# Antibody Fv designs against a Stenotrophomonas DUF2635 protein

The target was a DUF2635 domain-containing protein from Stenotrophomonas. Its site consisted of an arginine-rich helix, neighbouring loops and the N-terminus.

Target sequence: MNTAFLVPRKGLTVLQPRSAKNPTPVPLPAEGATVPLTSYWRRRLAVGDVVHSPPPKAAKTTITDKTGE

Starting design: VH: QVQLQQSAAELARPGASVKMSCKASGYTFTNYDMHWIKQRPGQGLEWIGYIYPEDGHTEYNQKFRDKTTLTADKSSSTAYMQLSSLTSEDSAVYYCARTQLPSNSFDYWGQGTLVTVSA VL: QAVVTQESALTTSPGETVTLTCRSSTGAITTGDYVNWVQEKPDHLFTGLIGGTSNRVPGVPARFSGSLIGDKAALTITGAQTEDEAIYFCALEWGSGWVFGGGTKLTVL

Predicted structure:
């Protein structure tokens, strides 16, 4: 199964598809989620409602907070 | 000029398998989802599943997941559906239809393949 | 499991405006949903009319339009013609796939 990590375009609420498991649709998290590359999500990509993003790292690092190199 | 040409009618026995084809022309085969839809007399339309030929991704109606296998051959621009363990309930006309992005409209349909399952 | 419901039959006359509806058992059809409209003419001739609830397929006559009306999706034929006599199916995107309605037989007298 092909998947992608997708985030909503800044400032946009993007709903997840309606289904038996999800009859009242909930938003895709603002920080993103891994989703299957279904027709629904390919459509969201094609219209620019979502974009590809690198998945979050498993560990948090303080390196990104350091003050210089 | 978009055409979806489906294979000839099938006559099969219960318990057998059949594999039908849908040959696409007049457009870039890998850019569109190919759907399969079942029509039994008096019972309307049932969506079976689709394949995205670019990457081979498939999605199935849960009712048909154990019944059907969807494949595609990019080099011949042909989609296939295999039906297994046939019963009389599988006697129907089967259509291929494509969808286009971003609207996901079922804009073009094949002419249908009749499957008849009888002893 | 969604069930999609359409009028079984409607009758109109040439030049009249007729509206076909498409209802979901799971609740209102909204702007977050996707609906297709498809025409079936004699001997299993299927063609797409509308996708994405309101987007006309290129080449489809302008008299066909798709919309949301109340809790339902609708196909409106403005100025119906005799060649519009057909069966019209809606399909609602559900889960990773589609659920078809039972179809509306439109008669144009």
């Amino acid at each position: 199964m092909n998947t992608a990590f997708l985030v909503p375009r800044k400032g946009l609420t993007v709903l997840q598809p309606r289904s038996a498991k999800n009859p009242t649709p909930v938003p895709l998290p603002a920080e993103g989620a891994t989703v299957p590359l279904t027709s629904y999500w390919r459509r969201r990509l094609a219209v620019g409602d979502v974009v590809h993003s690198p998945p979050p790292k498993a560990a948090k690092t303080t390196i990104t907070d350091k003050t210089g190199e | 000029q978009v055409q979806l040409q489906q294979s000839a009618a099938e006559l099969a026995r219960p318990g057998a398998s059949v594999k039908m084809s849908c040959k696409a022309s007049g457009y870039t085969f890998t850019n569109y989802d190919m759907h399969w839809i079942k029509q039994r007399p008096g019972q309307g339309l049932e969506w079976i599943g689709y394949i995205y030929p670019e990457d081979g991704h498939t999605e199935y109606n849960q009712k048909f997941r154990d019944k059907t296998t969807l494949t595609a051959d990019k080099s011949s621009s042909t989609a296939y559906m295999q039906l297994s363990s046939l019963t009389s309930e599988d006697s129907a006309v089967y259509y291929c239809a494509r969808t286009q992005l971003p609207s996901n409209s079922f804009d073009y349909w094949g002419q249908g393949t009749l499957v008849t399952v009888s002893a | 499991q969604a069930v999609v419901t359409q009028e079984s039959a409607l009758t109109t006359s040439p030049g009249e405006t007729v509206t076909l509806t498409c209802r979901s058992s799971t609740g209102a059809i909204t702007t977050g949903d996707y609906v297709n409209w498809v025409q079936e003419k004699p001997d299993h001739l299927f063609t797409g009319l509308i996708g994405g609830t309101s987007n006309r397929v290129p080449g489809v006559p302008a008299r066909f339009s798709g919309s949301l009306i109340g809790d339902k999706a609708a196909l409106t034929i403005t100025g119906a013609q005799t060649e519009d006599e057909a069966i019209y199916f809606c399909a609602l995107e559900w889960g990773s796939g589609w659920v078809f309605g039972g179809g509306t037989k439109l008669t144009v007298l």

All structures and binding effects described here were predicted by computation, not measured in a laboratory. Binder residues are marked heavy or light and numbered sequentially along each chain, not by an antibody scheme.

In the starting design, heavy Asp33, light Glu93 and light Asp33 formed salt bridges with target Arg42, Arg43 and Arg18, respectively. Heavy Tyr52, heavy Leu101, light Tyr34 and light Trp94 lay against target arginines, while heavy Tyr50 engaged target Ser39. Each new design was made from, and compared with, the best so far, called the parent.

1. Heavy Y50W was predicted to impair binding severely. In the parent, this CDR-H2 tyrosine rested on target Ser39 and hydrogen-bonded to its backbone. Tryptophan is bulkier and lacks the hydroxyl, either of which may have mattered, but the variant could not be placed reliably on the target.

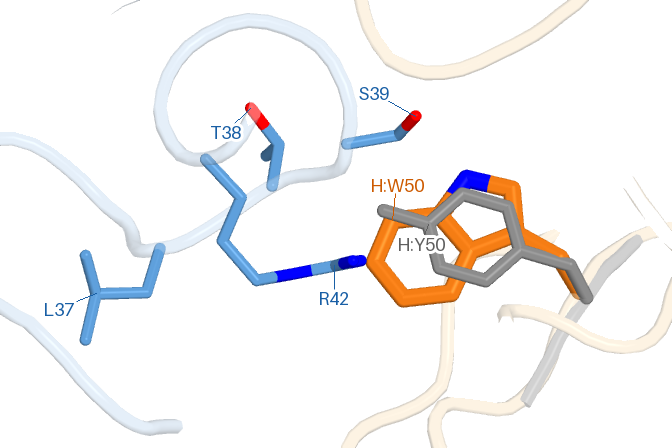
Heavy Y50W laid onto the parent's pose, with the old side chain gray, the new one orange and target Leu37, Thr38, Ser39 and Arg42 blue. In every panel, a dashed line is a polar contact in that particular model; some don't hold up in repeat predictions, and the text doesn't count them.

2. With heavy L101V, predicted binding was stronger, and this design became the parent. The CDR-H3 valine kept the leucine's contacts with target Arg42 and Arg43 and added Ser39. Heavy His57 gained contacts with target Asn2 and Leu37, although heavy Asp33 and Asn104 lost their hydrogen bonds to target Ser39. The shorter side chain may have fitted the helix more comfortably.

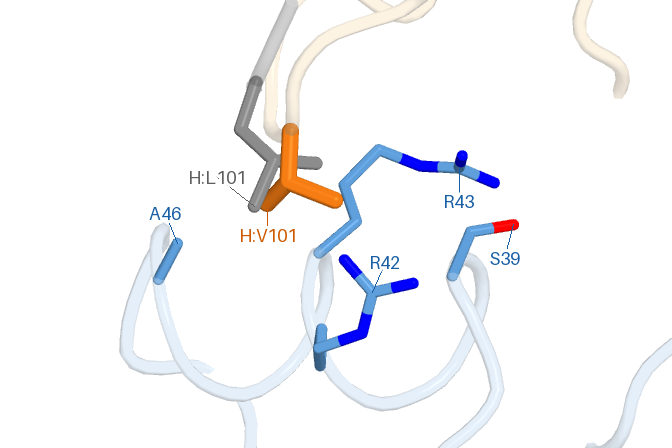
Heavy L101V beside target Ser39, Arg42, Arg43 and Ala46.

3. Heavy Y52F left predicted binding essentially unchanged, and the parent was kept. Phenylalanine lay against target Arg42 as the CDR-H2 tyrosine had, though heavy Asn104 no longer packed against target Arg43. The hydroxyl therefore seemed to contribute little here.

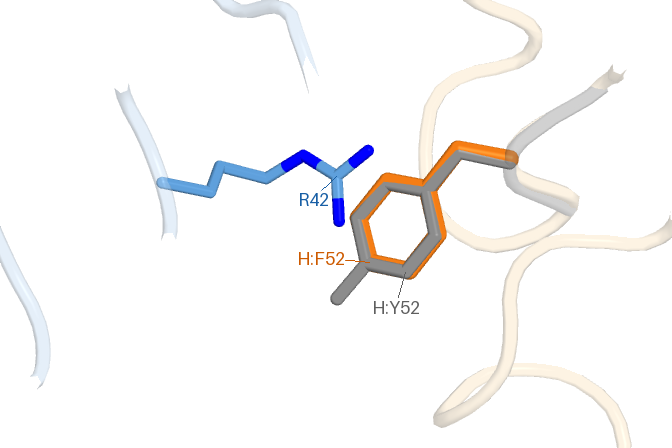
Heavy Y52F beside target Arg42.

4. The modelled interface deteriorated sharply with heavy Y50F/heavy D55P/light D33V. The substitutions removed groups that had hydrogen-bonded to target Ser39 and Asn2, along with the CDR-L1 charge paired with target Arg18. Proline could also have strained CDR-H2. No dependable binding pose emerged, and the three effects could not be separated.

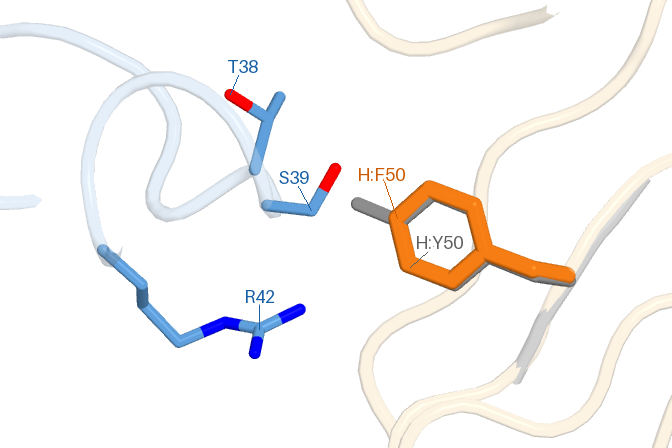
Heavy Y50F laid onto the parent's pose, near target Thr38, Ser39 and Arg42.

5. Predicted binding was much weaker with heavy Y52W/heavy D55T/light Y34R. Heavy Trp52 still covered target Arg42, and heavy Thr55 kept a hydrogen bond to target Asn2. In CDR-L1, however, a ring resting on target Arg43 gave way to a positive charge near target Arg43 and Arg44. Repulsion was a plausible cause, although that substitution was not tested alone.

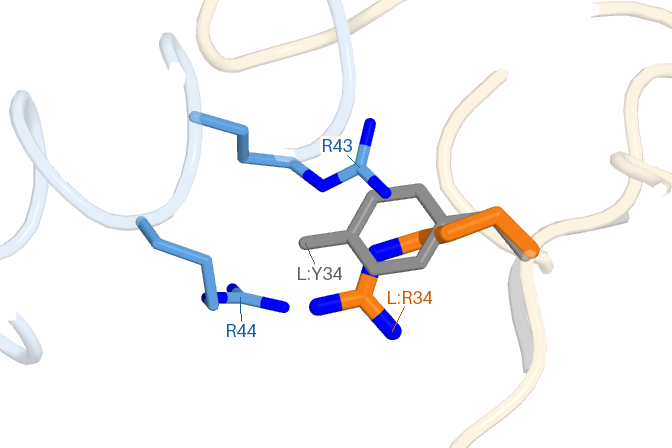
Light Y34R beside target Arg43 and Arg44.

6. Heavy V101E was predicted to impair binding. Glutamate formed a salt bridge with target Arg42 and stayed against Arg43, but gave up the valine's contact with Ser39. Heavy His57 lost its hold on target Asn2 and Leu37, and heavy Asn104 its hydrogen bond to target Arg43. A compact nonpolar residue apparently suited this position better than a complementary charge, which is costly to strip of water.

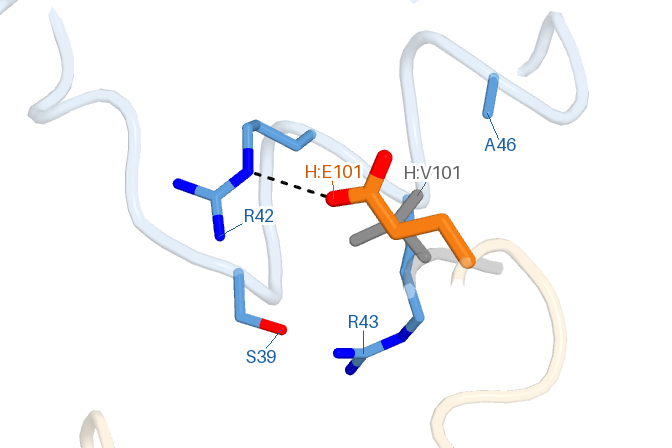
Heavy V101E with target Ser39, Arg42, Arg43 and Ala46.

7. Heavy Y52I made predicted binding far weaker. Isoleucine still touched target Arg42, but heavy His57 parted from target Asn2 and Leu37, and heavy Val101 from target Ser39. Since phenylalanine had been tolerated, the flat ring probably gave the arginine a surface that a branched aliphatic side chain could not.

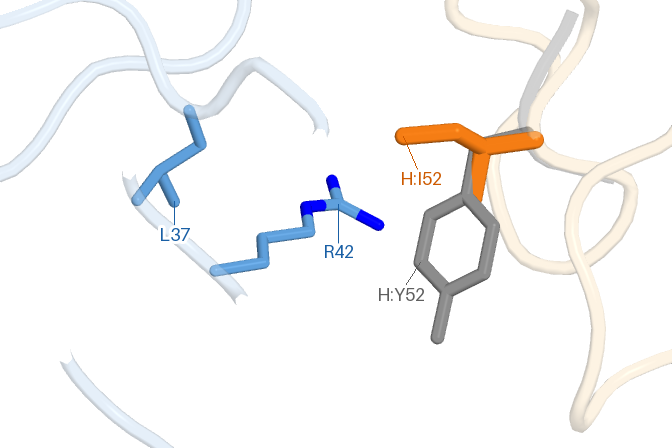
Heavy Y52I beside target Leu37 and Arg42.

8. With heavy Y50L/heavy P102T/light E93F, the modelled interface deteriorated greatly. In the parent, heavy Tyr50 bonded to the backbone of target Ser39 and light Glu93 in CDR-L3 paired with target Arg43, while heavy Pro102 only grazed the helix. Removing those polar partners may have been responsible, but the pose was too uncertain to show new contacts.

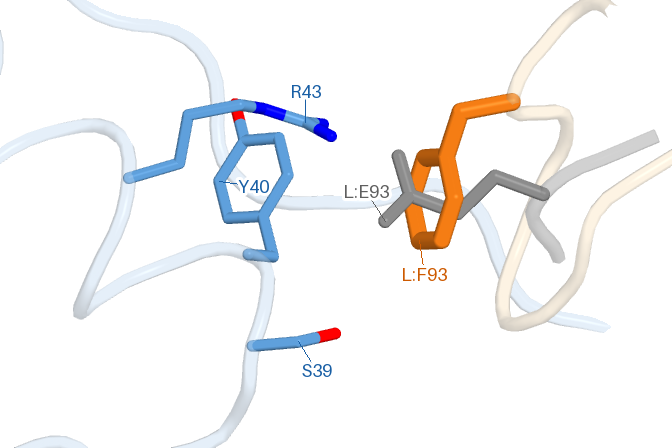
Light E93F with target Ser39, Tyr40 and Arg43.

9. Heavy D55L/heavy H57E/light W94V was predicted to impair binding substantially. Heavy Leu55 lost the aspartate's hydrogen bonds to target Asn2, although heavy Glu57 bonded to that residue. In CDR-L3, tryptophan had spanned target Arg18, Ser19 and Pro23, whereas valine reached only Ser19. Reduced coverage of this loop may have contributed, alongside the CDR-H2 changes.

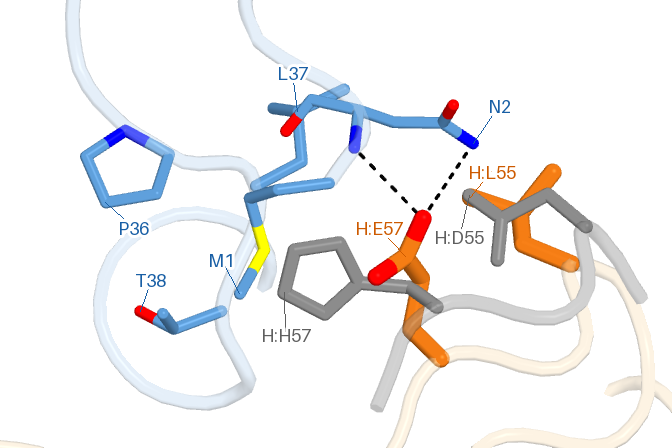
Heavy D55L/H57E with target Met1, Asn2, Pro36, Leu37 and Thr38.

10. Predicted binding was far weaker for heavy Y50N/light E93D/light S96T. Heavy Asn50 scarcely reached target Ser39, losing the tyrosine's hydrogen bond. Light Asp93 paired with target Arg44 as well as Arg43, and light Thr96 met target Ser19. However, the pose shifted, and heavy Asp55 and His57 lost hydrogen bonds to target Asn2. The local gains apparently did not offset the disturbance to CDR-H2.

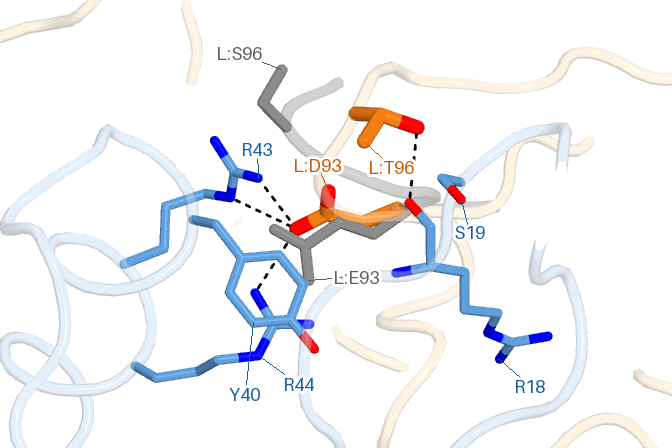
Light E93D/S96T near target Arg18, Ser19, Tyr40, Arg43 and Arg44, with the parent laid onto the new pose.

11. Heavy P102V made no appreciable difference to predicted binding and was not carried forward. Valine settled against target Val47, which the CDR-H3 proline had only brushed. Heavy Asp33 and light Tyr34 gained hydrogen bonds to target Ser39 and Arg44, respectively, perhaps balancing losses at heavy His57 and Val101. The same losses had appeared in design 7, so they alone were unlikely to explain that result.

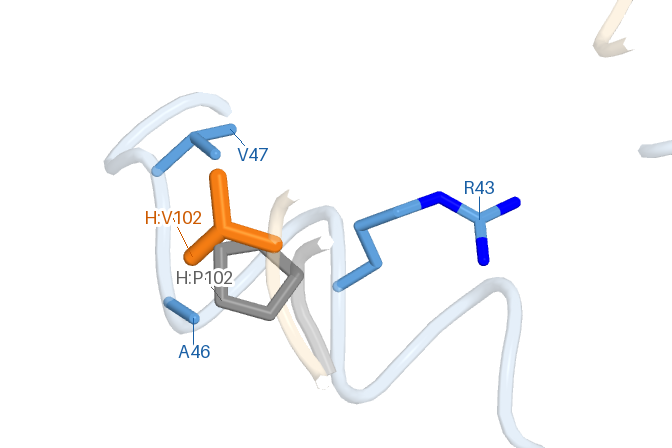
Heavy P102V beside target Arg43, Ala46 and Val47.

12. The modelled interface improved with heavy H57Q/heavy T99L/light S96G, and this design became the parent. Heavy Gln57 exchanged the histidine's contacts with target Asn2 and Leu37 for packing against Met1 and a hydrogen bond to Arg42. In CDR-H3, heavy Leu99 reached target Arg43, where threonine had made no lasting contact. Light Gly96 gave up the serine's faint touch on target Thr38. Elsewhere, heavy Asp33 and Asn104 gained hydrogen bonds to target Ser39 and Arg44, respectively, while heavy Val101 lost contact with target Ser39 and Arg42. The new grip on the helix arginines probably helped, but no single substitution could be credited.

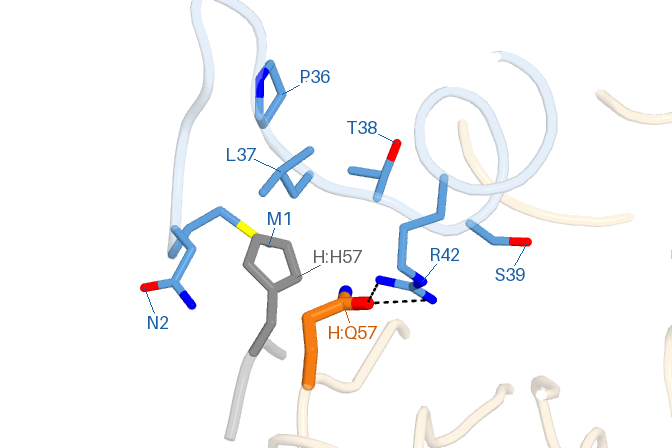
Heavy H57Q with target Met1, Asn2, Leu37, Ser39 and Arg42.

13. Heavy P102D/light Y34D/light E93L was predicted to impair binding severely. Light Asp34 took over the salt bridge to target Arg43 that light Leu93 could no longer make, but lost the tyrosine's packing against target Tyr40 and Arg44 and its hydrogen bond to Arg44. Light Leu93 met target Tyr40, and heavy Asp102 remained peripheral. Relocating the acid seemingly could not replace the original combination of glutamate and ring.

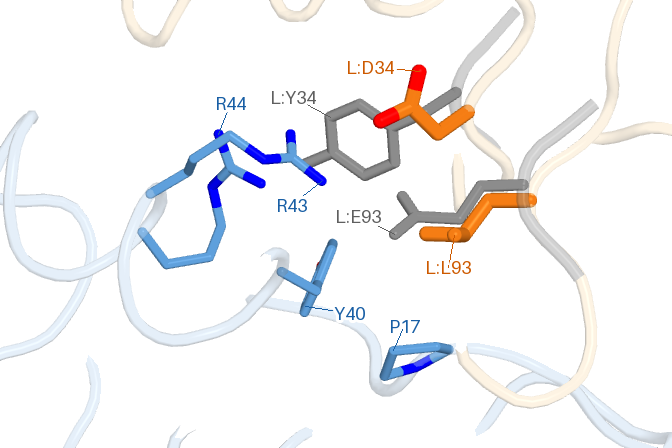
Light Y34D/E93L with target Pro17, Tyr40, Arg43 and Arg44.

14. Heavy E59K/heavy N104M/light Y34F gave much weaker predicted binding. Heavy Asn104 had hydrogen-bonded to target Arg43 and Arg44, and light Tyr34 to target Arg44, whereas their replacements only packed against the helix. Heavy Lys59, replacing a marginal glutamate, made no stable contact and added positive charge against a basic target. Depriving the arginines of polar partners was a likely contributor.

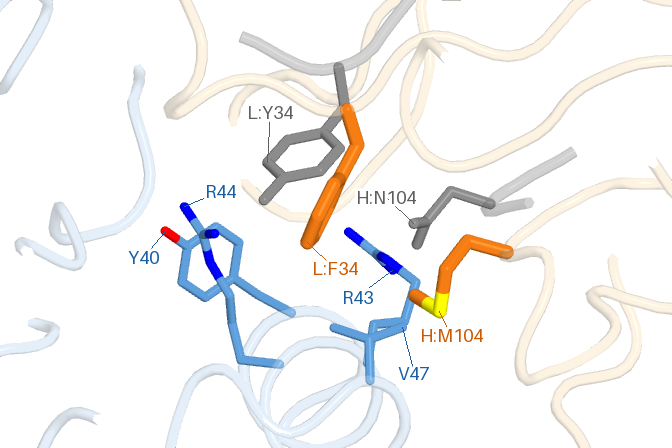
Heavy N104M/light Y34F with target Tyr40, Arg43, Arg44 and Val47.

15. The modelled interface deteriorated with heavy Q57E/heavy N104D/light W94S. Hydrogen bonds gave way to salt bridges, from heavy Glu57 to target Arg42 and Lys66 and from heavy Asp104 to target Arg43 and Arg44. Light Ser94, however, hardly reached target Arg18, where tryptophan had covered Arg18, Ser19, Ala20 and Pro23. Losing that surface may have outweighed any benefit from the acids, which were not tested separately.

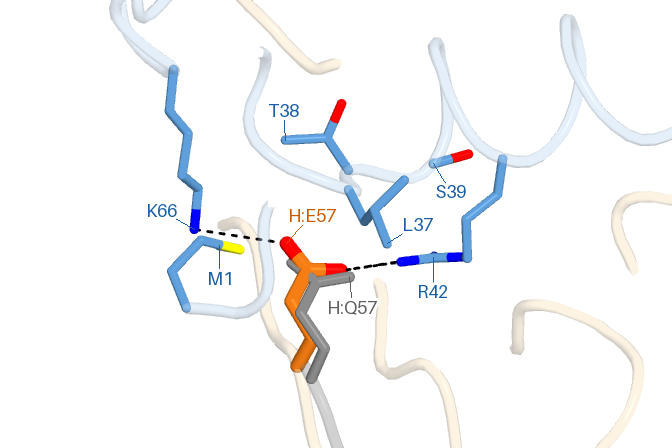
Heavy Q57E with target Met1, Leu37, Thr38, Ser39, Arg42 and Lys66.

16. Predicted binding stayed about level with heavy P102L, so the parent was retained. Proline had only skimmed target Val47, whereas leucine rested on target Ala46, as did heavy Val101. As with valine earlier, extra nonpolar contact at this edge of the site seemed to add little.

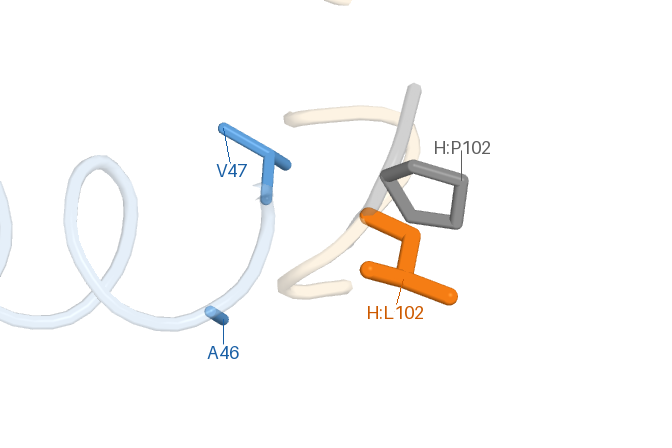
Heavy P102L beside target Ala46 and Val47.

The best overall was design 12, carrying heavy H57Q/T99L/L101V and light S96G. Its predicted binding was far stronger than that of the starting design, and its interface was modelled with confidence.

Final design: VH: QVQLQQSAAELARPGASVKMSCKASGYTFTNYDMHWIKQRPGQGLEWIGYIYPEDGQTEYNQKFRDKTTLTADKSSSTAYMQLSSLTSEDSAVYYCARLQVPSNSFDYWGQGTLVTVSA VL: QAVVTQESALTTSPGETVTLTCRSSTGAITTGDYVNWVQEKPDHLFTGLIGGTSNRVPGVPARFSGSLIGDKAALTITGAQTEDEAIYFCALEWGGGWVFGGGTKLTVL

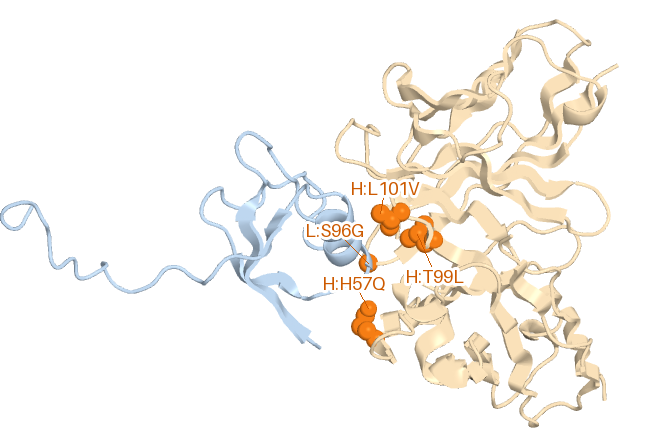
The whole final complex, with the target pale blue, the binder pale orange and side chains that differ from the start as orange spheres.

The predictions favored a binder that met the target's arginines with a mixture of charge, hydrogen bonds and packing. Acids at heavy 33, light 93 and light 33 paired with target Arg42, Arg43 and Arg18. Neutral polar groups on heavy Gln57, heavy Asn104 and light Tyr34 bonded to the helix arginines, and heavy Tyr50 held the backbone of target Ser39. Heavy Leu99 lay against target Arg43, and the broad ring of light Trp94 covered the target loop from Arg18 to Pro23. Single substitutions gave the clearest preferences: tyrosine over tryptophan at heavy 50, tyrosine or phenylalanine at heavy 52, and compact, nonpolar valine at heavy 101. Heavy 102 accepted proline, valine or leucine about equally.

The predictions disfavored isoleucine in place of the ring at heavy 52 and an acid at heavy 101. Less directly, the combined substitutions argued against other replacements of heavy Tyr50, shrinking light Trp94, placing a positive charge at light 34, and exchanging the arginines' polar partners for nonpolar ones. Even on this basic surface, added salt bridges did not ensure stronger predicted binding.